Biochemist: The target is an ABC transporter ATPase from Reichenbachiella.

Target sequence: MIVPFDQMPESARVWIYQANKSFEPQDLRLIQEEATQFLTGWAAHGAPLKSAFKVLHDKFLILSVDESLNQASGCSIDASVGLVRNLAQKLNVDFFDRTQVCFILQDEIFESPISELKTHIENGKIKKDTLTFNHLVPTIQELNASWIVPAQDSWIKRYF

Starting nanobody: QVQLQESGGGLVQPGGSLRLSCAASGFTLRSYLTYWVRQAPGEGREWVSVIRPGGPGTYYADSVKGRFTIARDNVKNTLYLLMDSLKSDDTAVYYCAALNIYATSSSGLSHWGQGTQVTVSS

Predicted starting complex, target first:
């Protein structure tokens, strides 16, 4: 059972998938179609899962489930990863490349491989107070509060 | 229409104090990651302080930690920067900004004020 994202409670569980390119309008239309179809039928334990999705910053796909009435199962979570894999193939993007890090620079998304972080820090492009993303936030509450944090308050601090 | 309007800048002696205000209209600051940046003459923009949406989480640049305090008044929809123990190095134009974590585009993520000048002179 899909609902608008703004109807999800702050306790709702989230997953954040970072694409390795910025989405174009045709990409956004395909994501809308495929995610809507999947979440409309998404179920666990013989009952619908209350769910939503959102695309943010032309870069991040967010899935959410409200487990207050029906908890996701391992199989239902695997099915949602299957949606993301299907989108990856159709869009020709990678949602699972964990070597790419996003920052906000000059009011825009900047993506860098981990292998280049030291260089960007040495040349001053990335600083301790540069905003970055914590994609491991587990709920909408933490998405609102701590998804976007200064680099010095993230795992990236080790490179300073 | 969306606006951020800074005020409270001015000339102050070293060791002095100043309070900057940033009034928001057309949107609710509580829902945004709100922050102060500054730009000294001939320098790039430097982040000064950040307050997270929805909660009390605050962050400070090392250069101002212990001297500056960021606060948000959700009733007045206003962001503040309380600056104590000011030094000549704090001389800059100070800007407030509000970043929409739910922005859909990859650029233009923040609303910006026009800035207020702070001058610390001996």
């Amino acid at each position: 059972m899909i609902v608008p994202f703004d109807q999800m409670p702050e306790s709702a569980r989230v997953w954040i998938y970072q694409a390795n390119k910025s989405f174009e309008p045709q990409d956004l239309r395909l994501i809308q179609e495929e995610a809507t179809q999947f979440l409309t039928g998404w179920a666990a334990h013989g009952a619908p899962l209350k769910s939503a999705f959102k695309v943010l910053h032309d870069k991040f796909l967010i899935l959410s489930v409200d487990e207050s009435l029906n908890q996701a199962s391992g199989c239902s979570i695997d099915a949602s990863v299957g949606l993301v894999r299907n989108l990856a193939q159709k869009l020709n993007v990678d949602f699972f490349d964990r070597t790419q890090v996003c920052f906000i620079l000059q009011d825009e998304i900047f993506e860098s491989p981990i292998s280049e972080l030291k260089t960007h820090i040495e040349n001053g492009k990335i600083k301790k107070d540069t905003l970055t993303f914590n994609h491991l936030v587990p709920t909408i509450q933490e998405l609102n509060a701590s998804w976007i944090v200064p680099a010095q308050d993230s795992w990236i601090k080790r490179y300073f | 229409q969306v606006q951020l309007q800074e005020s409270g800048g001015g000339l102050v002696q070293p060791g002095g104090s100043l309070r900057l205000s940033c009034a928001a209209s057309g949107f609710t600051l509580r829902s945004y990651l709100t922050y102060w940046v500054r730009q000294a003459p001939g320098e790039g923009r430097e982040w000064v302080s950040v307050i997270r949406p929805g909660g009390p989480g605050t962050y400070y640049a090392d250069s101002v930690k212990g001297r500056f305090t960021i606060a948000r008044d959700n009733v007045k929809n206003t962001l503040y920067l309380l600056m104590d123990s000011l030094k000549s190095d704090d001389t800059a134009v100070y800007y407030c900004a509000a970043l929409n974590i739910y922005a859909t585009s990859s650029s233009g993520l923040s609303h910006w004020g026009q800035g207020t000048q702070v001058t610390v002179s001996s």

All structures here are computed, and every effect on binding is a prediction that no experiment has checked.

Numbering each chain sequentially, what do the binder mutations Y102M and S105Y do in CDR3?

Structural biologist: They come out behind the starting design in the prediction. Met102 keeps the tyrosine's contacts with target Phe5, Lys54, Leu56 and Leu143, but loses the packing and hydrogen bond with Asn144. Tyr105 settles against target Leu28 and Asp58, while neighboring binder Ser106 trades target Ile109 for Asp58. The start remains our baseline.

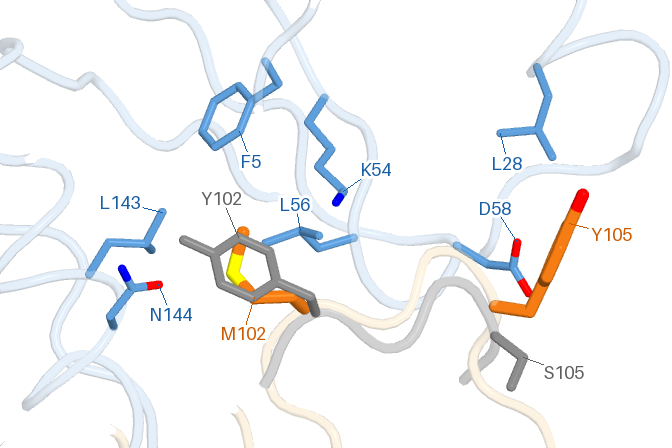
Y102M and S105Y are shown with old side chains gray, new ones orange and target residues, including Leu28, Asp58 and Asn144, blue. Each close-up shows one of several predicted models, with close polar atoms joined by dashes; only those that persist from model to model count as bonds in the text.

Biochemist: What about T104H with S106Y, in the same loop?

Structural biologist: That pair falls far behind. In the baseline, Thr104 makes backbone hydrogen bonds with target His57 and Asp58, and Ser106 with target Ile109. Bulky rings may disturb this arrangement, but the variant cannot be placed reliably.

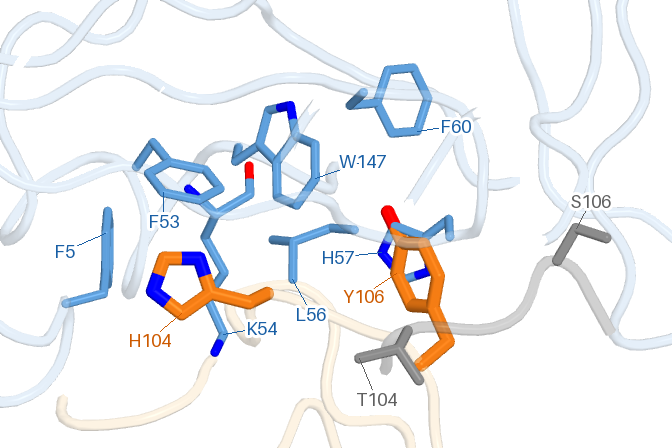
T104H and S106Y are overlaid on the earlier pose near target Lys54, Leu56 and His57.

Biochemist: And L109R with S110V, toward the end of CDR3?

Structural biologist: This step comes out ahead and becomes the baseline. Leu109 lay against target Ile104 and Asp107; Arg109 lies against target His57 and Ile109, hydrogen bonding to His57 and the Asp107 backbone. Val110 replaces serine's hydrogen bonds to Asp107 with packing, and binder Trp112 gains a bond to that aspartate. Arginine's reach and hydrogen bond donors plausibly help, though either mutation could be responsible.

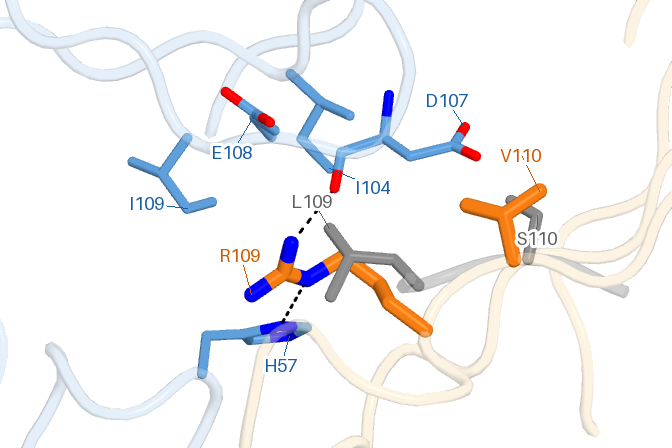
L109R and S110V appear with target His57, Asp107 and Ile109.

Biochemist: How does R52F in CDR2 fare with Y102V?

Structural biologist: The prediction puts it far behind. It replaces both Arg52, which rests on target Ala145, and the extensively packed Tyr102. No dependable pose emerges, so the new contacts are unknown.

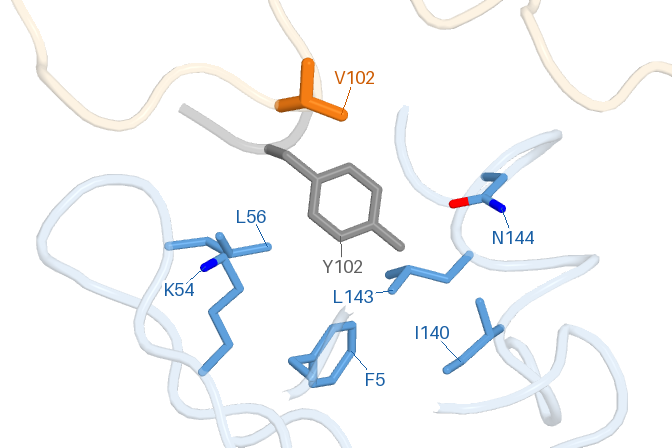
Y102V is superimposed on the earlier pose beside target Phe5, Leu56 and Asn144.

Biochemist: What does R109Y do alone?

Structural biologist: It lands far behind, with its placement uncertain. A rigid ring probably cannot reproduce the way arginine bonds to both target His57 and the Asp107 backbone.

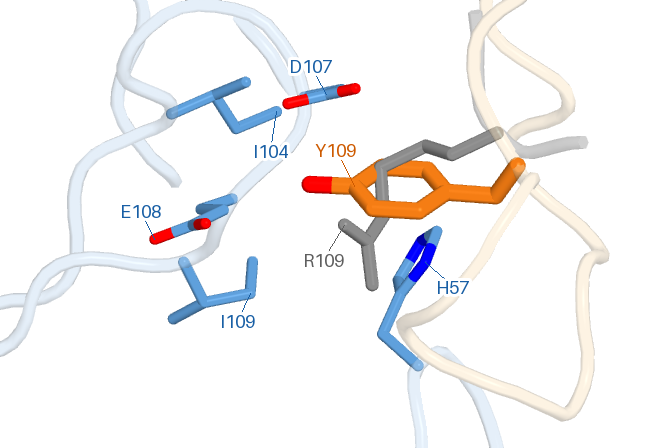
R109Y is shown with target His57, Asp107 and Glu108.

Biochemist: And T104E?

Structural biologist: That comes out ahead and is carried forward. Glu104 preserves the backbone bonds to target His57 and Asp58 and adds a salt bridge to target Lys54. This pairing of opposite charges is the likely benefit.

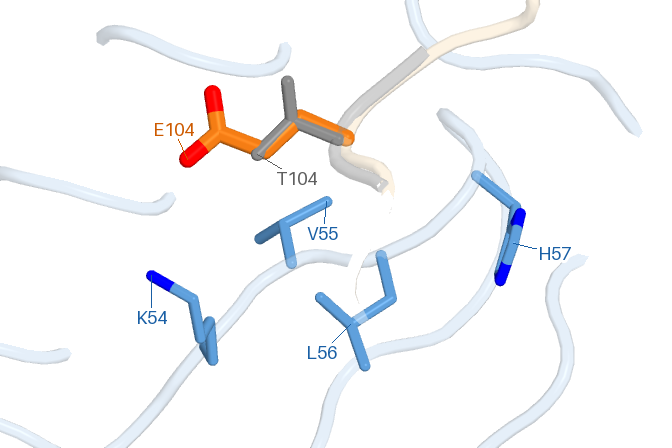
T104E appears beside target Lys54, Leu56 and His57.

Biochemist: What happens with E104K plus S106R?

Structural biologist: The result is about level, so the baseline stays. Lys104 keeps the backbone bonds but gives up the bridge to target Lys54. Arg106 forms one with target Glu108, which serine only grazed. The loss and gain may cancel.

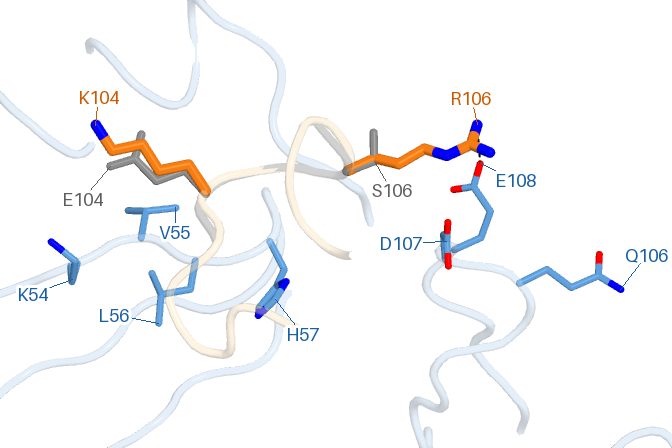
E104K and S106R are shown with target Lys54, His57 and Glu108.

Biochemist: How about R52T with Y102L?

Structural biologist: They come out behind. Thr52 scarcely reaches target Ala145. Leu102 holds on to target Leu56 and Leu143 but loses Phe5, Lys54 and Asn144, and binder Ile101 also leaves Asn144. Hydrophobicity alone seems insufficient at 102, although the arginine replacement may contribute.

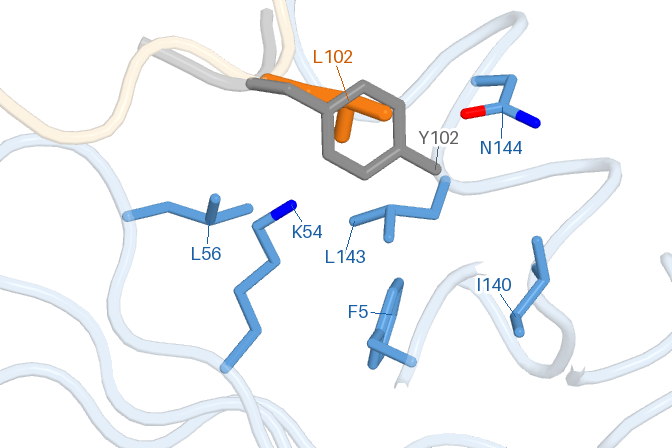
Y102L sits among target Phe5, Leu56, Leu143 and Asn144.

Biochemist: And Y102R with E104T?

Structural biologist: This step also trails the baseline. Arg102 retains target Phe5, Leu56 and the Asn144 hydrogen bond, and adds a salt bridge to target Asp6, but no longer lies against Lys54, Leu143 or Asn144. Restoring Thr104 also removes the bridge to target Lys54, so the costs cannot be separated.

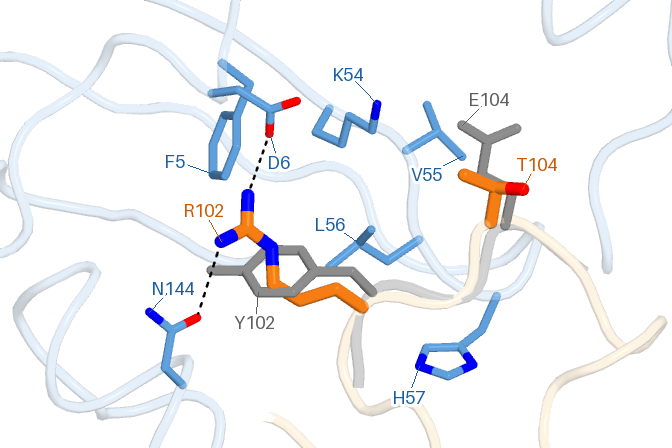
Y102R and E104T appear with target Asp6, Lys54 and Asn144.

Biochemist: What about Y102I by itself?

Structural biologist: It comes out far behind in the prediction. Of tyrosine's target partners, Ile102 keeps only Leu56, and binder Ile101 loses target Asn144. This isolates position 102 and suggests that a short, branched side chain cannot span the patch that tyrosine covers.

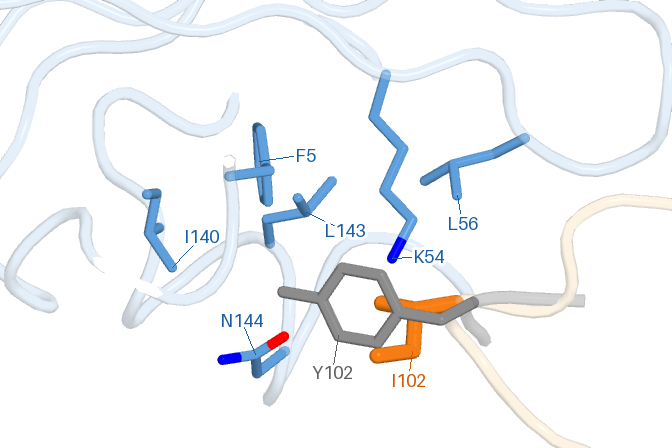
Y102I is shown with target Phe5, Leu56, Leu143 and Asn144.

Biochemist: How does R109S compare?

Structural biologist: It drops far behind. Serine hardly reaches target His57 and Asp107, and the binder shifts. Arginine's hydrogen bonds and packing disappear, along with a salt bridge it makes to target Glu108 in this baseline. Given the tyrosine result too, the site appears to favor a long, flexible, positive side chain.

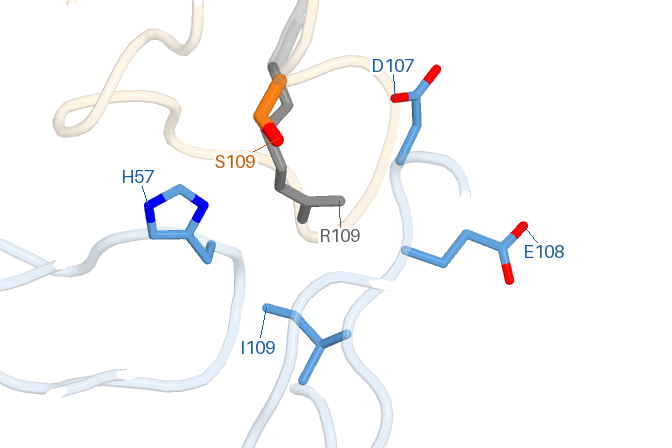
R109S appears beside target His57, Asp107, Glu108 and Ile109.

Biochemist: And P53W in CDR2, combined with Y102I?

Structural biologist: The pair ends up far behind. Pro53 normally rests on target Asn144, also a partner of Tyr102, but the variant has no trustworthy pose. Since Y102I alone is already very costly, this says little about tryptophan.

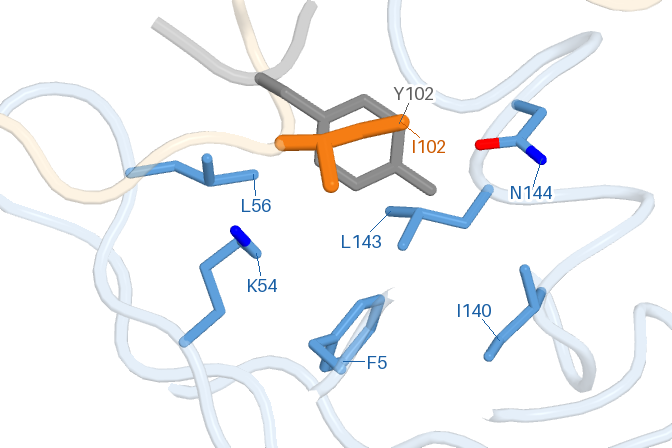
Y102I is pictured with target Phe5, Lys54, Leu56 and Asn144.

Biochemist: What does N100L do in CDR3?

Structural biologist: It comes out far behind, without a reliable placement. Asn100 only brushes target His57, so its contacts do not explain the result. It might support the loop's shape.

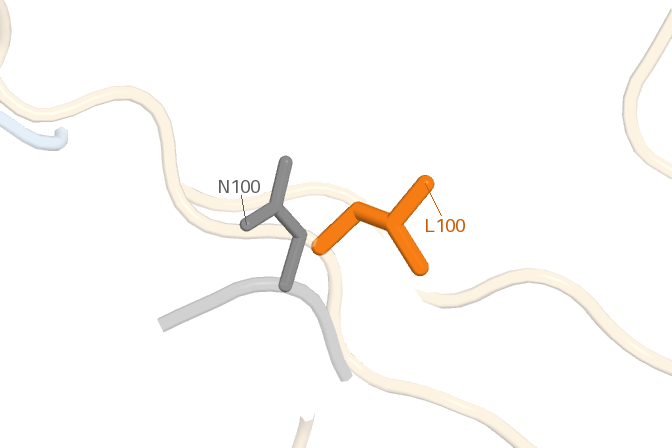
N100L is laid onto the earlier pose, with no target residue close enough to draw.

Biochemist: How about G54R in CDR2 with S106A?

Structural biologist: The prediction places this ahead, and both mutations join the baseline. Gly54 had no consistent target contact, whereas Arg54 forms a salt bridge with target Glu10 and leans on Asn144. Ala106, like serine, merely skims target Glu108. The contacts point toward arginine, but no variant isolates it.

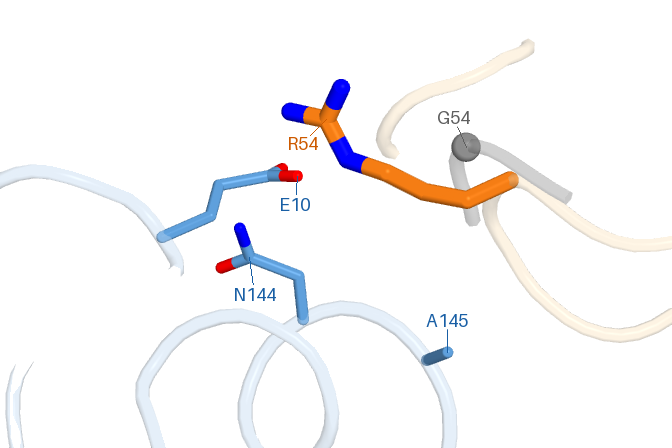
G54R is shown with target Glu10, Asn144 and Ala145.

Biochemist: And L99Y with Y102W, both in CDR3?

Structural biologist: They come out far behind. Tyr99 keeps leucine's contact with target Ile104 and adds His57 and Ile148. Trp102 keeps all of tyrosine's partners and adds target Ile140. Elsewhere, binder Pro53 loses target Ala145, and binder Arg109 loses target Ile109. These contacts do not readily explain so large a setback; perhaps the bigger rings strain the fit.

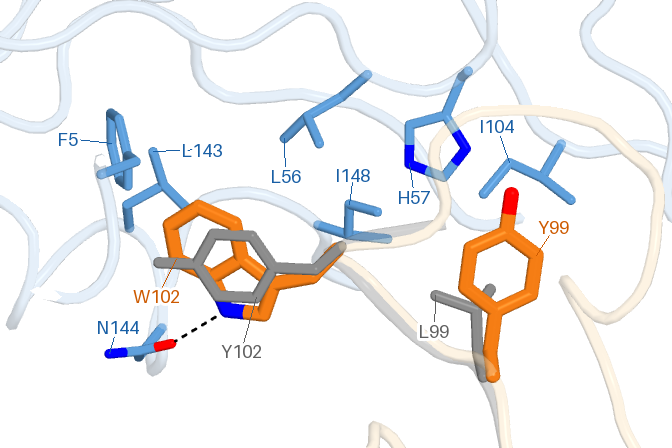
L99Y and Y102W appear with target His57, Ile104, Asn144 and Ile148.

Biochemist: Which design is best overall?

Structural biologist: The one carrying G54R, T104E, S106A, L109R and S110V, which comes out far ahead of the start, with a confidently predicted interface.

Final sequence: QVQLQESGGGLVQPGGSLRLSCAASGFTLRSYLTYWVRQAPGEGREWVSVIRPRGPGTYYADSVKGRFTIARDNVKNTLYLLMDSLKSDDTAVYYCAALNIYAESASGRVHWGQGTQVTVSS

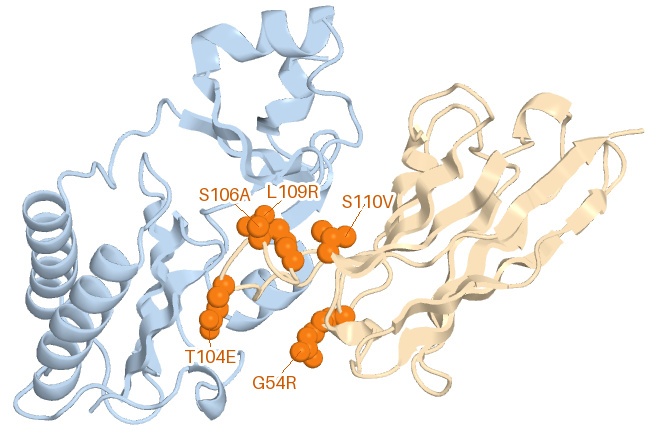
The whole final complex shows the target in pale blue and the binder in pale orange, with side chains that differ from the start as orange spheres.

Biochemist: So what does this target want from a binder?

Structural biologist: The predictions favor a CDR3 whose backbone at 103 and 104 pairs with the target around His57 and Asp58. They favor tyrosine at 102, covering target Phe5, Leu56 and Leu143 while hydrogen bonding to Asn144, and arginine at 109, linking target His57 and Asp107. Binder Leu33, Leu99 and Ile101 supply hydrophobic packing around target Ile104 and Ile148.

Complementary charges also appear useful. Glutamate is favored over threonine at 104, although its bridge to target Lys54 is absent from the final model. Arg54, facing target Glu10, is favored together with Ala106, as Val110 is together with Arg109.

The predictions argue against replacing binder Tyr102 or Arg109, putting leucine in place of Asn100, or introducing the bulky pairs tried at 104 and 106 or at 99 and 102, even where larger rings touch more of the target.